# Side-chain substitutions in a minibinder against a pterin-4-alpha-carbinolamine dehydratase

A surface that mixes hydrocarbon, charged groups and exposed backbone poses a chemical problem: a binder must cover the nonpolar parts without leaving polar groups stripped of water and unpaired. The site considered here, formed by helices and loops of a putative pterin-4-alpha-carbinolamine dehydratase from Nitrincola, was such a surface.

Target sequence: MDKQECNFCRADAPRLNAEQIQQELTVLPGWQLLNEQGEEKLSRQFSFKDFASALAFTNQIGAFAESIGHHPDLLTRWGSVTVTWYTHKIGGVQQGDFLCAIETELLFSRQNTG

Starting minibinder, 88 residues: GESEEERRKRELEERITKAMEKLSARAKAYGQHINEEMFDIVLQMPKIGEELFEFMLKNNADKLTEEQIKELREDMKEIVEIAKELLQ

Predicted structure:
Amino acid sequence: MDKQECNFCRADAPRLNAEQIQQELTVLPGWQLLNEQGEEKLSRQFSFKDFASALAFTNQIGAFAESIGHHPDLLTRWGSVTVTWYTHKIGGVQQGDFLCAIETELLFSRQNTG
Amino acid sequence: GESEEERRKRELEERITKAMEKLSARAKAYGQHINEEMFDIVLQMPKIGEELFEFMLKNNADKLTEEQIKELREDMKEIVEIAKELLQ
Repeated sequence: MDKQECNFCRADAPRLNAEQIQQELTVLPGWQLLNEQGEEKLSRQFSFKDFASALAFTNQIGAFAESIGHHPDLLTRWGSVTVTWYTHKIGGVQQGDFLCAIETELLFSRQNTG
Repeated sequence: GESEEERRKRELEERITKAMEKLSARAKAYGQHINEEMFDIVLQMPKIGEELFEFMLKNNADKLTEEQIKELREDMKEIVEIAKELLQ
């Protein structure tokens, strides 16, 4: 059985290059690439009217993270949630982190509908 | 009443709903929960949704057999193909 491990599903997956990052950020307005102590991270702050709505969004992101087995940093404050995706094992951002940011945007857009 | 395009869309929506229910039930049987938002991204952006699903399979590979991964991947592939047709 030679197909036990997908060669593309490794902890050391390649970081996105500068061109890929630029392309992905074009479709993710409001997201920024942070460098914290040498670790690249994809982050955005979302605004809410109160703490309860911020906490509800936090819980939705948490449920998504559990379902995919990849978890962000979440900072919930009165009126805001900062969501930060990165891959700790590689000290940076991979394609999966951008995919998670896209889903975060979709979850946020649902908060704005009735 | 119903135009041919409306019938085509309705039939595709019925097929994708059944395919999504099948995937969700199979994943649950394997101890995995498919977040409804995963299906929403597949419907809007099928290629990106499929990539996110593969990312989920990678992150949970230690909890699944290779046969289970293959089945889930094929279920999602069906959903993606229908979603692409819906967007045409």

Each trial modified the best design so far, called the incumbent, and was compared with it. All structures and binding outcomes were computational estimates, and none was measured. Substitutions always refer to the binder.

## 1. L52I

L52I altered a leucine in the binder's third helix that lay against target Phe64 and Leu99. With this substitution, the binder was predicted to hold the target less firmly. No reliable bound arrangement emerged, but isoleucine branches nearer the backbone and may have fitted this patch poorly despite its similar hydrophobicity.

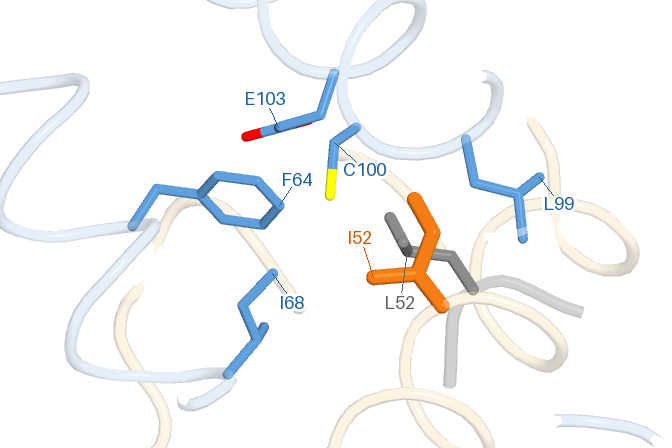
L52I is shown near target Phe64 and Leu99, with the old side chain gray, the new one orange and target residues blue. Dashes in these pictures mark polar contacts in a single prediction; the text counts only contacts that most of the models share.

## 2. E51S

E51S shortened the neighbouring glutamate, which rested on target Leu99. Engineered into the incumbent, it loosened predicted binding. The binder could not be placed with confidence, though serine plausibly lacked the methylene groups needed to reach the leucine.

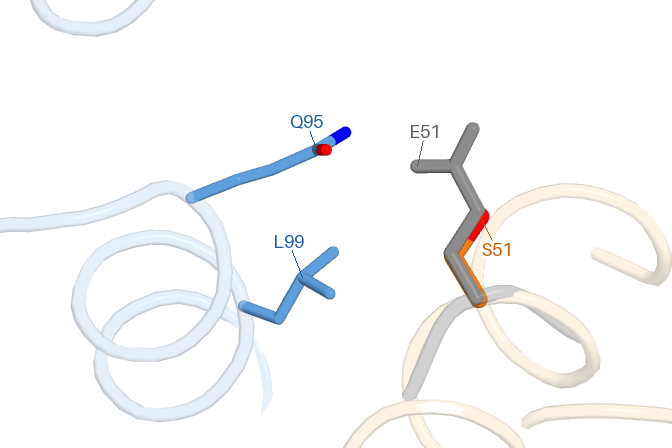
E51S is shown with target Gln95 and Leu99.

## 3. E51K+N59G

The binder was changed by E51K+N59G, reversing the charge beside target Leu99 and removing an asparagine that touched target Gly69 and hydrogen-bonded to the Ile68 backbone. What followed for predicted binding was impairment, with no dependable model of the complex. Glycine cannot supply that side-chain bond and tends to destabilize helices, but neither substitution could be blamed separately.

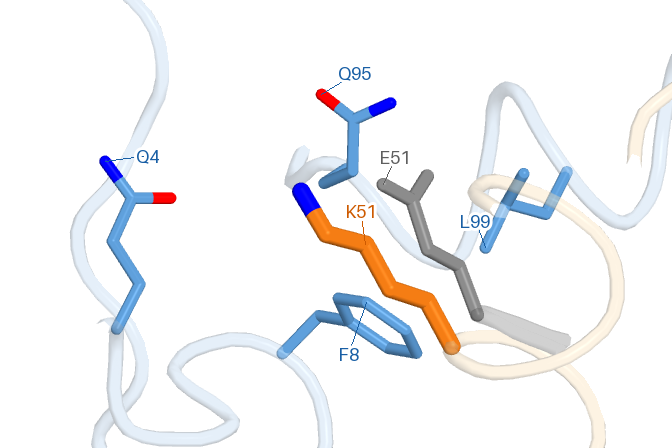
E51K is shown with target Gln4, Phe8, Gln95 and Leu99.

## 4. N35L

N35L replaced a loop asparagine that touched target Ser67. Taken on its own, it appeared to favor binding in the predictions, and the variant became the incumbent.

The leucine retained Ser67 and also reached target Ala63, suggesting that a nonpolar side chain suited this helical surface. Elsewhere, binder His33 gained a backbone hydrogen bond to Ser67, and binder Leu52 met target Ile68. Binder Glu37 lost its salt bridge to target Arg110 but escaped the like charge of target Glu103.

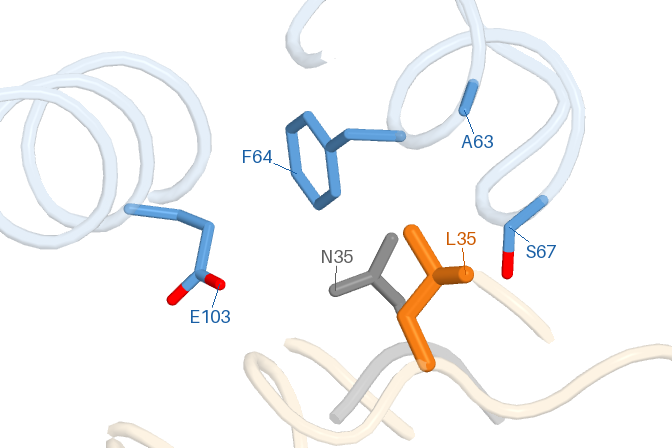
N35L is shown with target Ala63, Phe64, Ser67 and Glu103.

## 5. M56Q

M56Q exchanged a third-helix methionine lying against target Ile68 for an amide of similar length. Predicted binding went down sharply. The bound geometry was uncertain, but pressing a polar amide against hydrocarbon would probably have cost hydration without compensation.

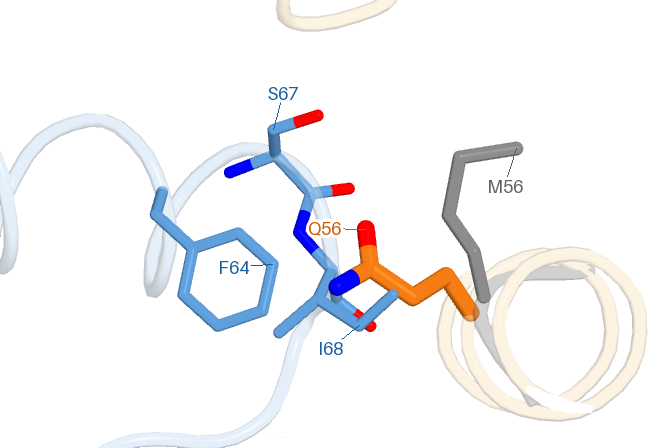
M56Q is laid onto the incumbent's pose beside target Phe64, Ser67 and Ile68.

## 6. N60T

N60T altered a third-helix asparagine that only grazed target Ser67, Ile68 and Gly69. The binder bearing it greatly underperformed the incumbent in the predictions and had no trustworthy placement. Such faint contacts did not explain the loss, although branched threonine might have disturbed the helix.

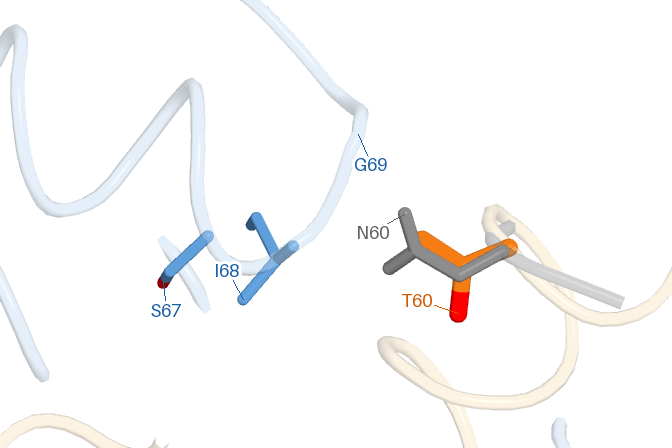
N60T is shown with target Ser67, Ile68 and Gly69.

## 7. E51R

E51R put arginine in place of the glutamate on target Leu99. With it, the binder was expected to hold the target far less firmly, and its position was unresolved. Length alone was evidently insufficient here, and the broad guanidinium group may have been hard to accommodate.

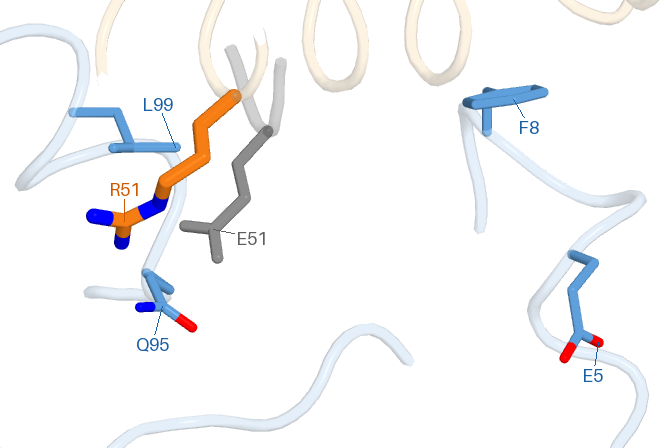
E51R is shown with target Glu5, Phe8, Gln95 and Leu99.

## 8. K58S

K58S shortened a third-helix lysine that, in the incumbent, leaned on target Ala11. Once introduced, it tightened modelled binding and was carried forward with N35L.

Serine touched target Arg10 and Ala11 and hydrogen-bonded to the Ala11 backbone, while binder Phe55 also gained contact with Arg10. A small hydroxyl side chain probably let this target loop settle closer, and removing a positive charge near the arginine may have helped.

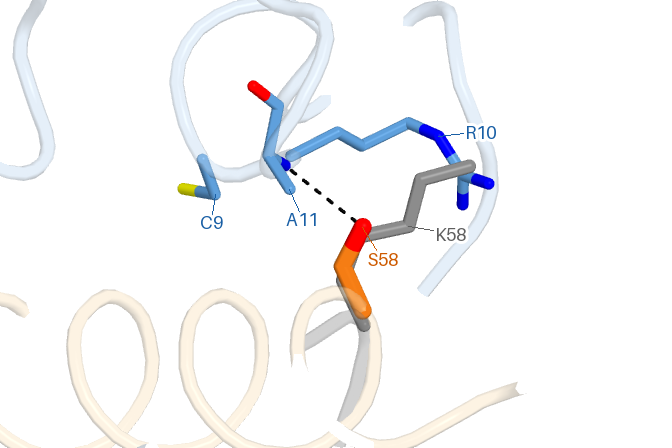
K58S is shown with target Cys9, Arg10 and Ala11.

## 9. I34T

The binder was changed by I34T, at a loop position that scarcely reached target Ser67. The predicted consequence was impaired binding. Threonine remained equally peripheral, but binder His33 lost its hydrogen bond to Ser67, and binder Leu35 left target Ala63 and Phe64, although binder Ile41 gained contact with target Glu103. The original isoleucine may therefore have held the loop in shape for its neighbours.

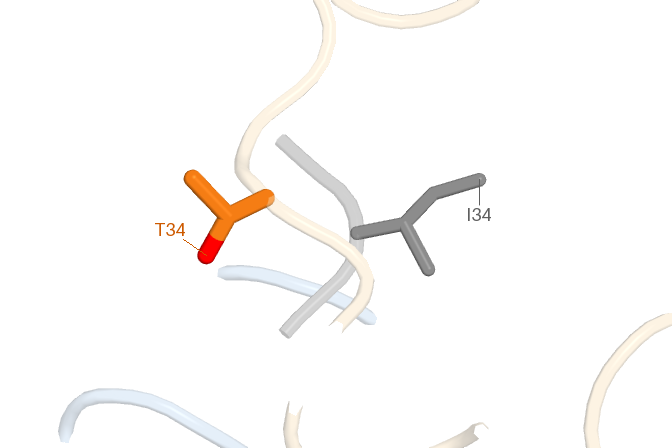
I34T is shown with the old binder laid onto the new pose and no target residue near enough to draw.

## 10. N60V

N60V removed an asparagine that by now hydrogen-bonded to the backbone of target Ser67. In isolation, it appeared to disfavor computed binding strongly, and no credible complex was obtained. Valine's side chain cannot form that bond, and it shares threonine's branching near the backbone, so both results suggested a need for asparagine's shape and amide.

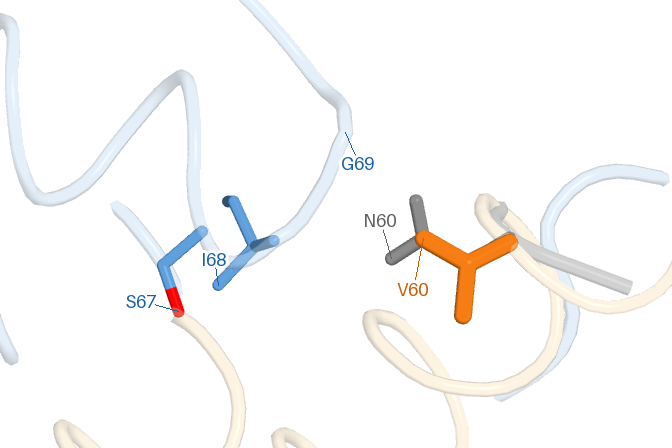
N60V is laid onto the incumbent's pose beside target Ser67, Ile68 and Gly69.

## 11. E37D+L52Y

E37D+L52Y shortened a second-helix glutamate on target Leu107 and enlarged the leucine contacting target Phe64, Leu99 and Glu103. Predicted binding fell steeply, and the binder adopted a different pose.

The aspartate touched target Leu106 and hydrogen-bonded to Ser109. The tyrosine left Phe64, lay against target Leu99, Ile102, Glu103 and Leu106, and hydrogen-bonded to Glu103. Its bulk may have displaced the binder, although the substitutions were not tested apart. New hydrogen bonds were no guarantee of improvement.

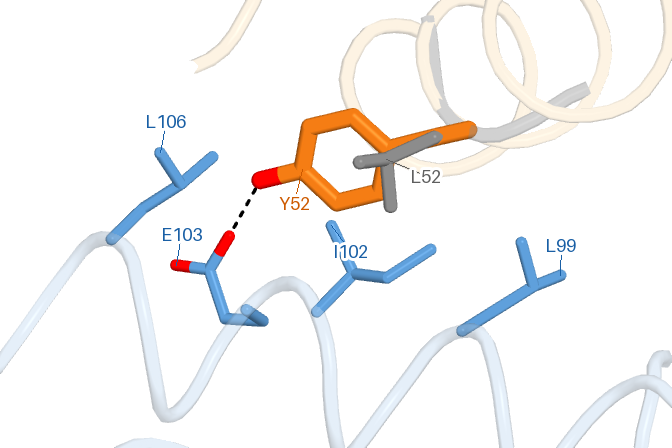
L52Y is shown with target Leu99, Ile102, Glu103 and Leu106, the old binder laid onto the new pose.

## 12. M56V

M56V placed a shorter nonpolar residue where methionine met target Ile68. The binder bearing it fell far behind the incumbent in predicted binding and could not be reliably positioned. Together with the glutamine result, this suggested that the position needed both hydrophobicity and flexible reach.

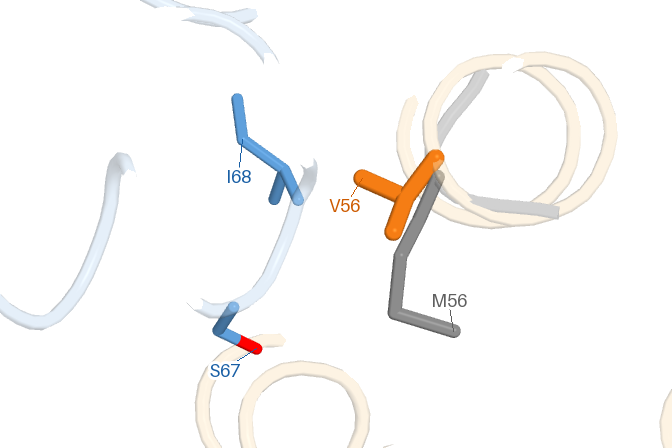
M56V is laid onto the incumbent's pose beside target Ser67 and Ile68.

## 13. D40E

D40E lengthened a second-helix aspartate that only brushed target Arg110 in the incumbent. With it, the modelled binder held the target much less firmly. Yet glutamate lay against Arg110 and formed a salt bridge with it, so the contacts left the loss unexplained.

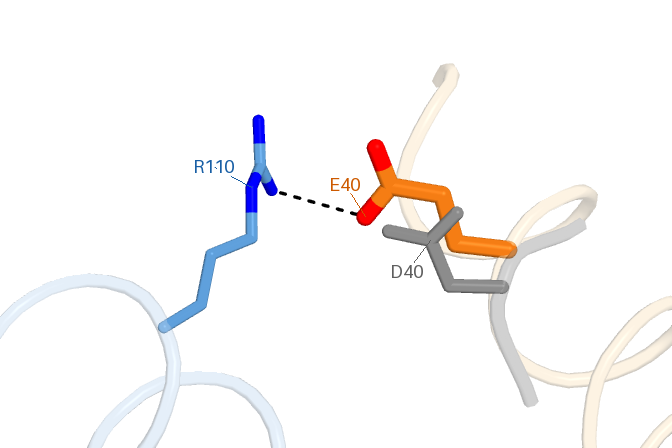
D40E is shown with target Arg110.

## 14. E37L

E37L replaced the glutamate resting on target Leu107 with a nonpolar side chain. Built into the incumbent, it loosened predicted binding. Leucine kept that contact and added target Glu103 and Arg110, charged neighbours that were perhaps poorly served by a hydrocarbon partner.

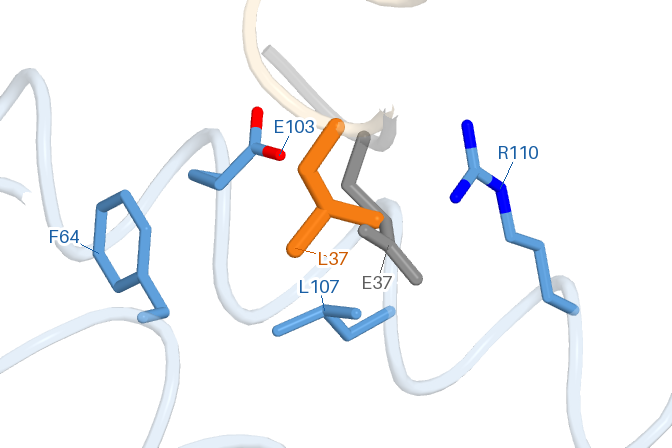
E37L is shown with target Phe64, Glu103, Leu107 and Arg110.

## 15. I41L+E51K

The binder was changed by I41L+E51K, at a second-helix isoleucine on target Leu106 and the glutamate now touching target Cys9 and Leu99. What followed for predicted binding was enhancement, and both substitutions were retained.

Leucine stayed on Leu106, while lysine kept the glutamate's partners and extended to target Met1. Leucine's shape or lysine's slender reach could have been responsible. Since E51K had also appeared in the unfavorable pairing with N59G and was never tested alone, neither could be credited individually.

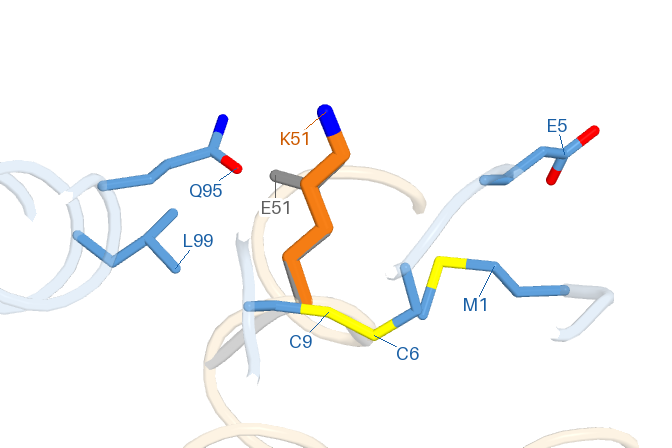
E51K is shown with target residues including Met1, Glu5, Cys9 and Leu99.

## 16. N59E

N59E replaced the asparagine that touched target Gly69 and hydrogen-bonded to the Ile68 backbone. Taken alone, it appeared to disfavor predicted binding heavily. Glutamate traded those contacts for a salt bridge with target Lys89, while binder Lys51, Leu52 and Phe55 lost target Met1, Glu103 and Cys9, respectively. Like glycine, glutamate lacks a side-chain hydrogen-bond donor, which may have been needed to keep the helix seated.

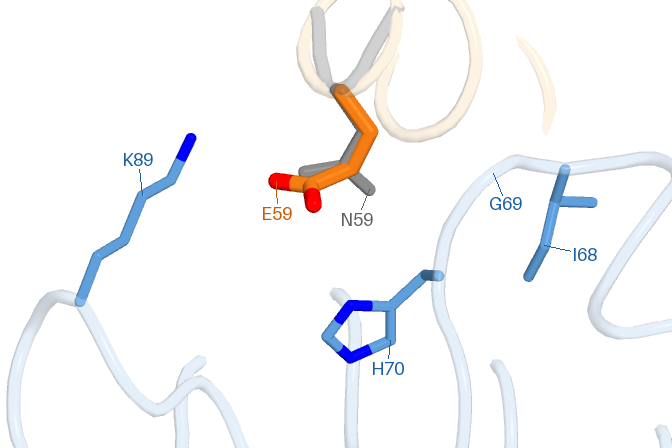
N59E is shown with target Ile68, Gly69, His70 and Lys89, the old binder laid onto the new pose.

## The resulting design and the preferences of the site

The best design, from trial 15, carried N35L+I41L+E51K+K58S. Its predicted binding was far better than that of the start, and its interface was modelled with confidence.

Final sequence: GESEEERRKRELEERITKAMEKLSARAKAYGQHILEEMFDLVLQMPKIGEKLFEFMLSNNADKLTEEQIKELREDMKEIVEIAKELLQ

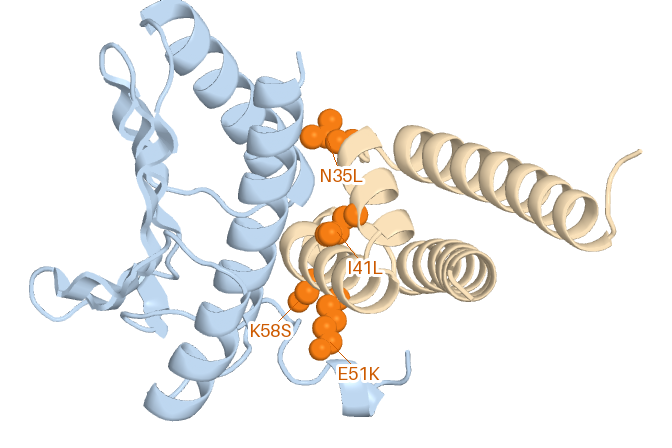
The final complex is shown with the target pale blue, the binder pale orange and side chains differing from the start as orange spheres.

The predictions favored a nonpolar centre on the binder's third helix: Leu52 against target Phe64, Ile68 and Leu99, and flexible Met56 against Ile68. Binder Phe55, never varied, spanned the target's Cys9–Ala11 loop, His70, Gly96 and Cys100. Beside this centre, they favored compact, neutral polar groups, with binder Ser58, Asn59 and Asn60 bonding to the target backbone at Ala11, Ile68 and Ser67, respectively.

On the binder's flanks, the preferred arrangement placed Leu35, next to an unchanged Ile34, over target Ala63, Phe64 and Ser67. It kept the binder's acidic Glu37 and Asp40 near target Arg110, and included binder Leu41 and Lys51 as a pair.

The predictions disfavored branching near the backbone at binder positions 52, 56 and 60, polar replacements at 34 and 56, serine or arginine at 51, leucine at 37, and glutamate at 40 or 59. Overall, they favored fitted nonpolar shapes and hydrogen bonds to the target's backbone over added salt bridges.